Substitutions in a minibinder against a Patescibacteria PIN domain nuclease

The starting design was an 86-residue helical minibinder, set against a PIN domain nuclease from the Patescibacteria group mainly through its second helix and the preceding loop. All structures here were predicted by computer, and the effects were calculated from their interfaces rather than measured.

Target: MVKSKRYLLDTHIFIWWLSDDPRLSTSYRKILTQGENTVYLSIASIWEMYLKQESGKLKFPKELEKIIGKTGFVLLPISFTHLSRLSQLPKLHKDPFDRILIAQAQVEKLVFITDDKKIRQYL

Starting design: MTAAQREIVALYRRERDELVADFEYYAARDDPRLGPSKGFIRLFFERARRAYRRAGLLDTPEFRELRRSVRELLRRRRELRRRAAQ

The binder's Phe40 and Leu43 lay against a patch around target Trp17 and Thr71, while its Leu34 rested on target Lys59 and Phe60. Salt bridges ringed this area, including binder Glu18 to target Lys70, binder Arg50 to target Glu36, and binder Arg77 and Arg81 to target Asp20. This design was the first running best, and every substitution below was made in the binder.

G39N/E46D far outperformed the start in silico and became the running best. Gly39 had only grazed target Trp17 and Asp20, whereas Asn39 hydrogen-bonded to the Trp17 backbone and to Asp20, and lay against Arg29. Asp46 traded a faint touch on target Thr33 for a hydrogen bond to the Gly35 backbone. Both short polar side chains found partners, so either could have driven the gain.

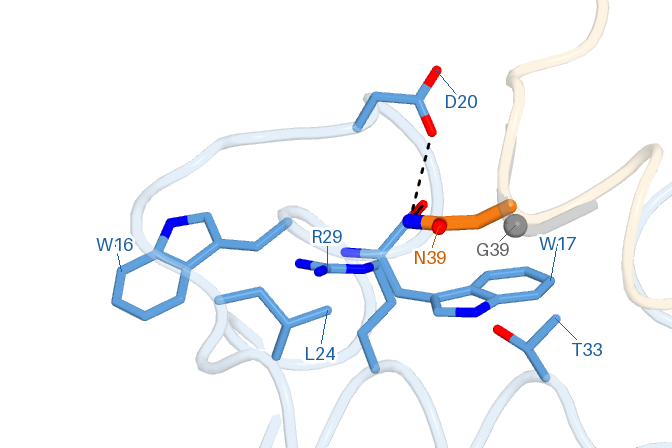
G39N beside target Trp17, Asp20 and Arg29, with the old side chain gray, the new one orange and target residues blue. These views use one predicted model apiece and draw its polar contacts as dashes; the text counts only contacts that most of the models share.

L34I/R50N left computed binding about level, and the running best stood. In the loop, Ile34 covered target Lys59, Phe60 and Pro61 as leucine had. Asn50 gave up the salt bridge to target Glu36, but binder Arg53 formed one instead, which may have compensated.

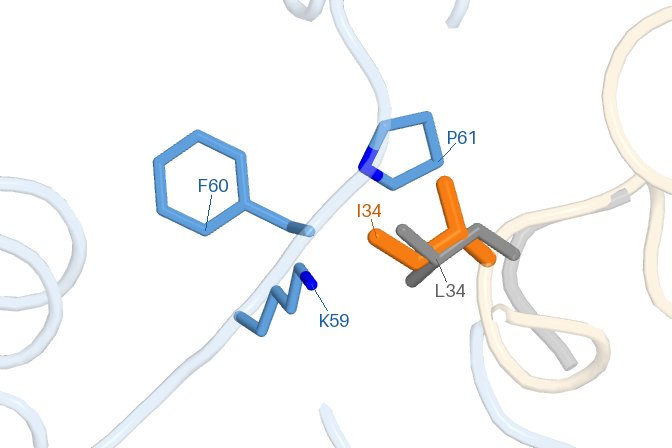
L34I with target Lys59, Phe60 and Pro61.

With N39K/D46N, computed binding went down sharply, and the binder could not be placed reliably. Lysine is longer than asparagine and cannot accept hydrogen bonds, so it may have been unable to keep the network at target Trp17 and Asp20. The charge at position 46 was removed at the same time.

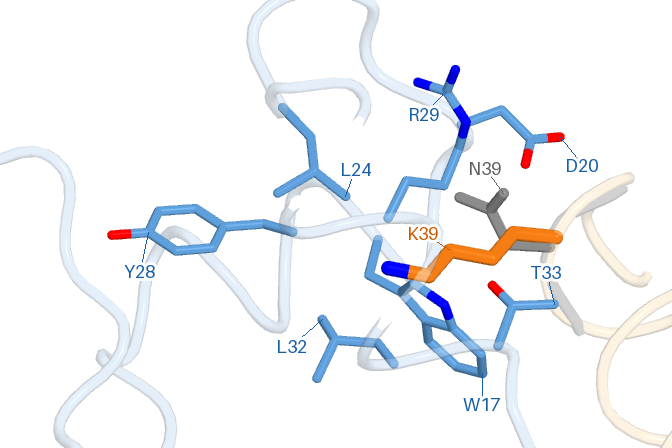
N39K laid onto the earlier design's pose, near target Trp17, Asp20 and Arg29.

L34D/N39W/F40Y was expected to hurt badly, and it too yielded no dependable model of the complex. It put a charge on a hydrophobic loop contact, a bulky ring in place of Asn39, and a hydroxyl on the ring facing target Trp17 and Ile67. Any of these could have contributed.

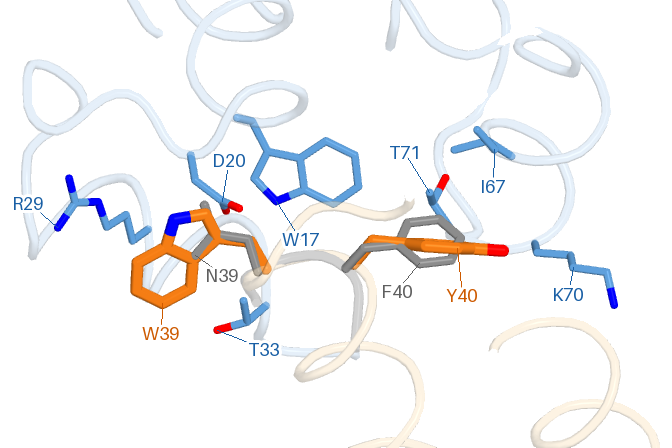
N39W and F40Y among target Trp17, Asp20, Ile67 and Thr71.

F40L/L43G/R50V outperformed the running best in silico and replaced it. Leu40 kept target Trp17, Lys70 and Thr71 but no longer reached Ile67. Gly43 shed nearly all of the leucine's contacts, and Val50 stayed against target Gly35 and Glu36 without a salt bridge. Meanwhile, binder Arg47 gained a hydrogen bond to the target's Thr71 backbone and contact with Gly72. Smaller side chains may have let the helix settle more favorably.

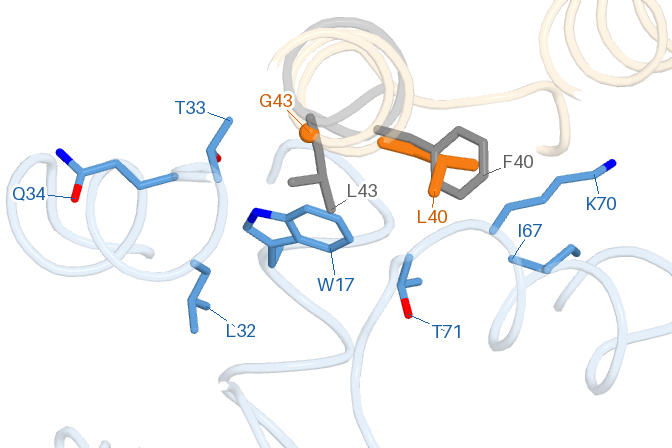
F40L and L43G facing target Trp17, Thr33, Ile67 and Thr71.

Computed binding fell steeply with R42N/D46F. Position 42 only brushed target Thr33 before and after, so the visible change was at 46. Aspartate had fitted against target Gln34 and Gly35 and bonded to the Gly35 backbone. Phenylalanine, whose ring cannot make that bond, lay on Thr33 instead.

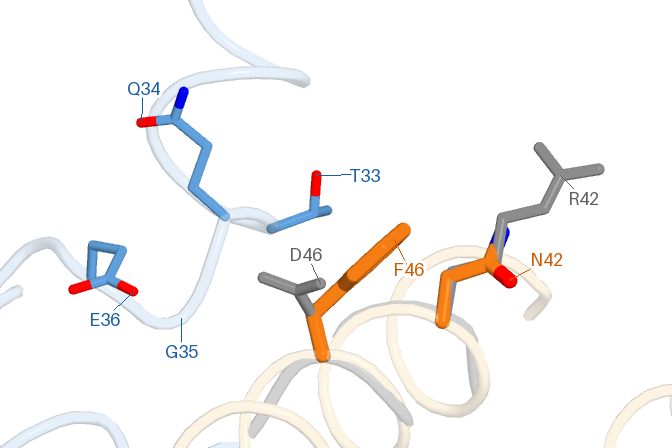
D46F and R42N near target Thr33, Gln34 and Gly35.

D22N/R42E/V50S underperformed in silico. Glu42 gained a salt bridge to target Arg29, but Asn22, on the first helix, lost the aspartate's bridge to target Lys70. Ser50 also kept little of valine's contact with the target's Gly35 and Glu36. Those losses may have outweighed the new charge pair.

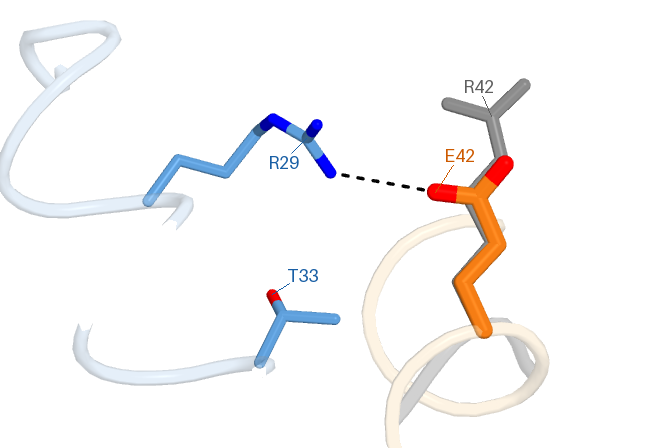
R42E with target Arg29 and Thr33.

R49Q/V50E/R53V drove computed binding far down. Both arginines had formed salt bridges with target Glu36, and neither replacement held a steady contact. Glu50 bonded to the target's Gly35 backbone, while binder Asp46 lost its own bond there. Swapping two positive charges for a negative one probably suited this acidic spot poorly.

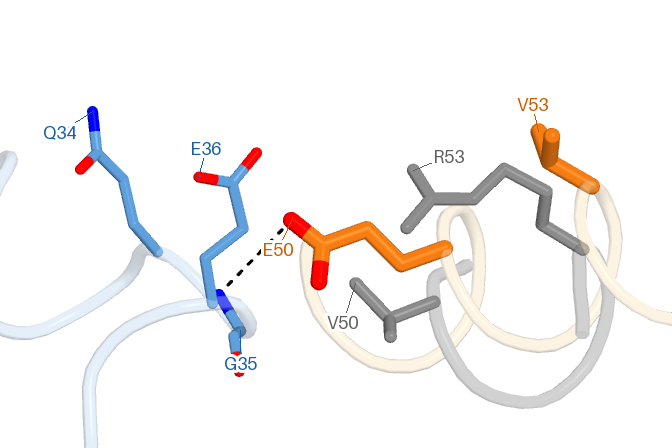
V50E and R53V near target Gln34, Gly35 and Glu36.

L19I/Y26W/R77Q made little difference in silico and was not carried forward. Ile19 leaned more fully on target Lys70, and Trp26 sat on target Pro61 as tyrosine had. On the third helix, Gln77 lost the salt bridge to target Asp20, but binder Arg81 picked it up, suggesting that either arginine could serve.

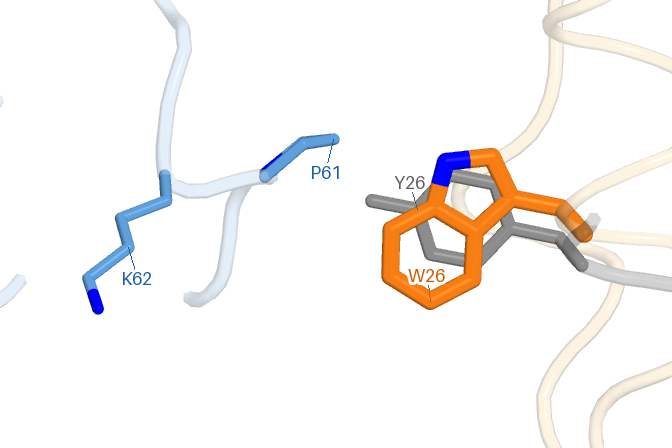
Y26W beside target Pro61 and Lys62.

E15L/K38Q/R42E was expected to help, and it became the running best. Glu42 again paired with target Arg29, where the original arginine had offered a like charge, and this time binder Asp22 and Val50 were retained. Gln38 kept the main-chain hydrogen bond to target Asp20. Leu15 only skimmed target Lys70, though binder Glu18 and Leu19 now engaged that lysine. Better charge matching near Arg29 was a plausible cause, but it was not isolated.

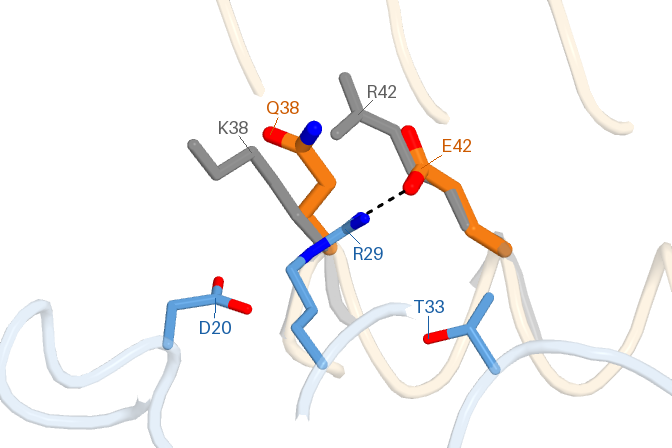
R42E and K38Q with target Asp20, Arg29 and Thr33.

N39Q/L40P fell far short of the running best in silico, leaving the binder's position uncertain. Glutamine would hold the amide one carbon farther out than Asn39, which now bonded to target Trp17, Asp20 and Arg29. Proline could have distorted the helix as well as removing leucine's hydrophobic contact.

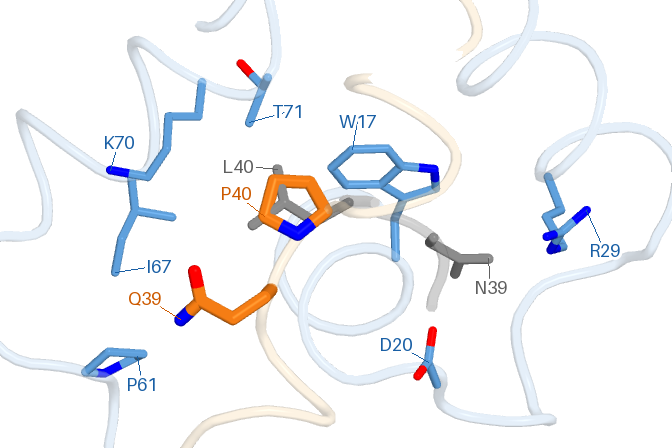
N39Q and L40P laid onto the earlier design's pose, near target Trp17, Asp20 and Lys70.

For L34I/Q38R/R47F, computed binding dropped heavily and no trustworthy placement emerged. Ile34 had been tolerated earlier, which pointed toward the other two substitutions. Arg47 had been hydrogen-bonding to the backbone of target Leu32, Gln34 and Asn37, something a phenyl ring cannot do.

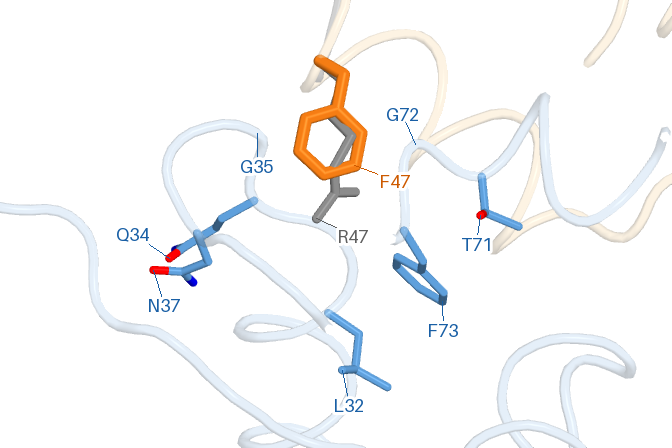
R47F laid onto the earlier design's pose, among target Leu32, Gln34, Asn37 and Phe73.

Q38R/L40K/D46E was expected to hurt severely. Arg38 kept the main-chain bond to target Asp20 but brought positive charge close to Arg29. Lys40 put a charge by target Trp17 and Lys70 and lost touch with Thr71. Glu46 rested on target Thr33 without bonding to Gly35, suggesting that length mattered there even when charge was preserved.

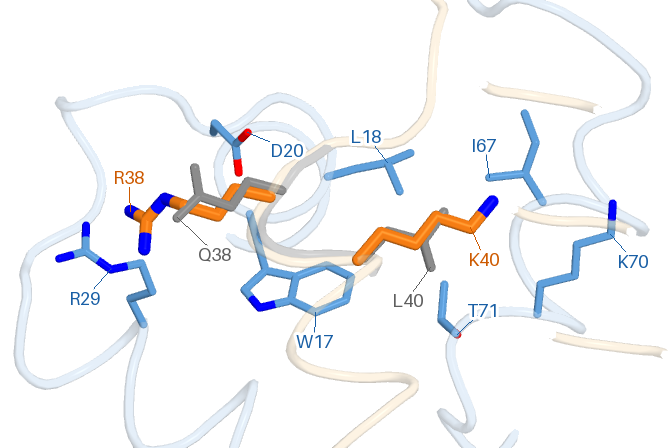
L40K and Q38R near target Trp17, Asp20, Arg29 and Lys70.

L34S/N39R underperformed by a wide margin in silico, with no convincing bound arrangement. Serine offered little surface for target Phe60 and Pro61, and arginine would put a long, positive side chain beside target Arg29 where the compact asparagine had fitted. Their separate effects were unknown.

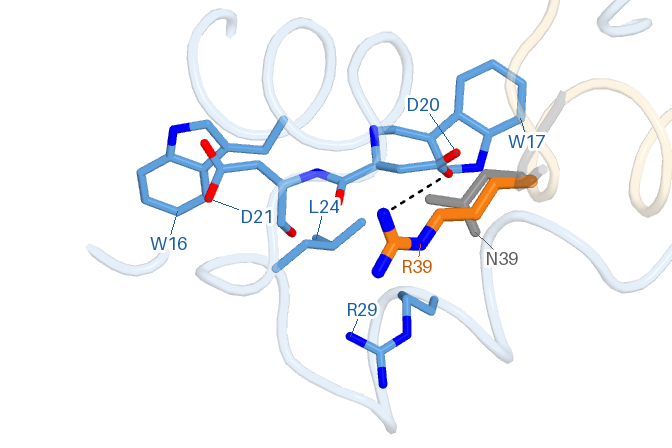
N39R with target Trp17, Asp20 and Arg29.

Computed binding went down with R49F/V50E/R53L. Arg49 had been marginal in the running best, but Leu53 lost a salt bridge to target Glu36, and neither new hydrophobic residue found a steady partner. Glu50 kept valine's contacts while placing a like charge next to Glu36. Again, making this stretch more negative appeared unfavorable.

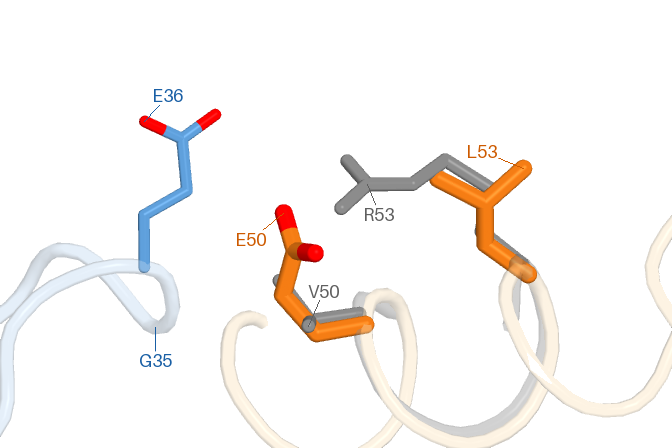
V50E and R53L beside target Gly35 and Glu36.

D22E/Y25W/S37L also underperformed in silico. Glu22 kept the bridge to target Lys70 but came close to the like-charged Glu63, and Trp25 made no lasting contact. In the loop, Leu37 touched target Ser19 and Asp20 but lacked serine's hydrogen bond to the Leu18 backbone. Binder Tyr26 and Asp31 lost their holds on target Pro61, Lys62 and Lys59, so that edge may have loosened.

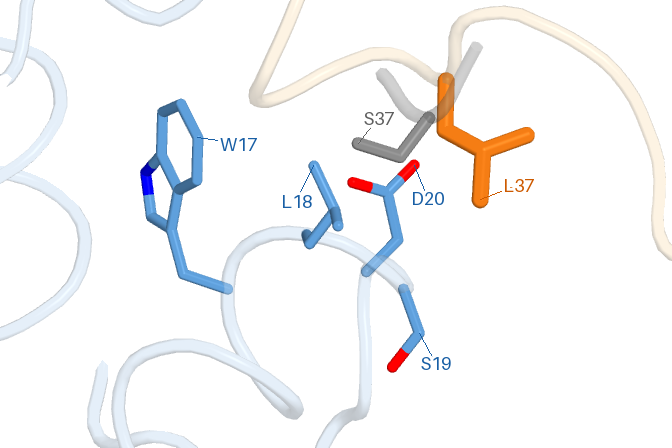
S37L near target Leu18, Ser19 and Asp20.

D22K/N39S/E42L was expected to hurt greatly. Ser39 preserved asparagine's hydrogen bonds, though it no longer nestled against target Arg29. Lys22 switched from target Lys70 to Glu63, and Leu42 forfeited the bridge to target Arg29. With the bonds at position 39 intact, the loss of the two original charge pairs was a plausible explanation.

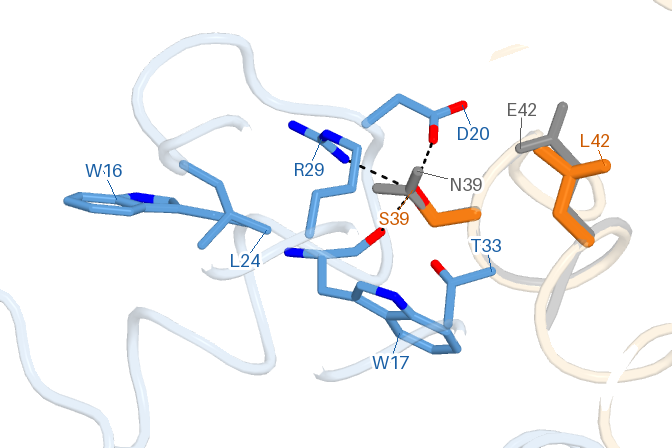
N39S and E42L with target Trp17, Asp20, Arg29 and Thr33.

Y26L/R47M sent computed binding far down, and the model could not settle where the binder belonged. Tyr26 had lain on target Pro61 and bonded to the Lys62 backbone, while Arg47 had bonded to three target backbone groups. Neither replacement side chain can donate a hydrogen bond, so two anchors may have gone together.

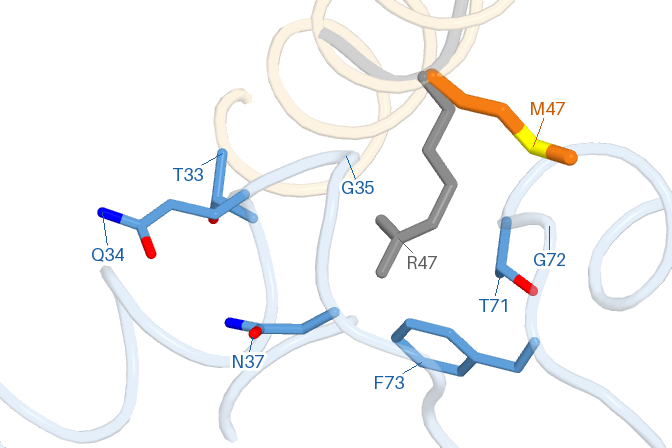
R47M laid onto the earlier design's pose, among target Gln34, Gly35, Asn37 and Phe73.

D22E/N39W/E42H badly underperformed in silico. Trp39 spread across target Trp17, Asp20, Asp21, Leu24 and Arg29 but made none of asparagine's hydrogen bonds. Glu22 touched target Ile67 instead of pairing with Lys70, and His42 lost the bridge to target Arg29. Broader contact apparently did not make up for the missing polar interactions.

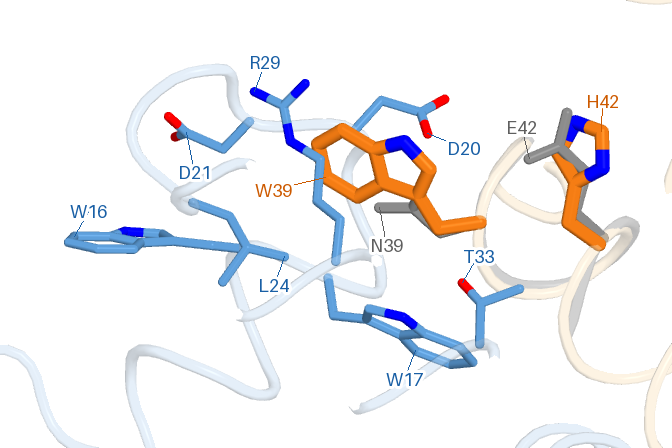
N39W and E42H among target Trp17, Asp20, Leu24 and Arg29.

The best design overall combined G39N/E46D, F40L/L43G/R50V and E15L/K38Q/R42E. It far outperformed the start in silico, and its interface was predicted with confidence.

Final design: MTAAQREIVALYRRLRDELVADFEYYAARDDPRLGPSQNLIEGFFDRARVAYRRAGLLDTPEFRELRRSVRELLRRRRELRRRAAQ

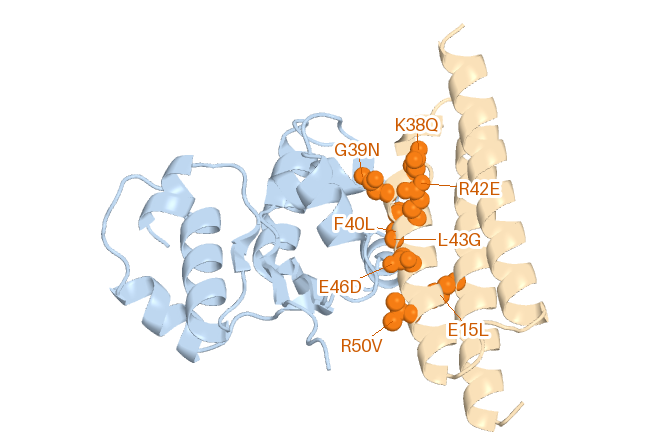
The whole final complex, with the target pale blue, the binder pale orange and side chains that differ from the start as orange spheres.

No substitution was tested alone, so the preferences at individual positions remain inferences. Above all, the predictions favored polar side chains of the right reach for the target's exposed backbone: binder Asn39 at target Trp17, Asp20 and Arg29, binder Asp46 at target Gly35, and binder Arg47 at target Leu32, Gln34 and Asn37. Binder Ser37 and Tyr26 added bonds to the backbone of target Leu18 and Lys62. Moderate hydrophobic bulk was enough, with leucine at binder position 40 on target Trp17, leucine or isoleucine at 34 on target Phe60 and Pro61, glycine at 43 and valine at 50.

Around that center, the predictions favored matched charges: binder Glu18 and Asp22 toward target Lys70, binder Glu42 toward target Arg29, binder Arg53 toward target Glu36, and arginine at binder position 77 or 81 toward target Asp20. They disfavored designs with longer or bulkier residues at binder positions 39 and 46, a hydrophobic residue at 47, charge or proline at 40, small polar residues at 34, or like charges beside target Arg29 and Glu36.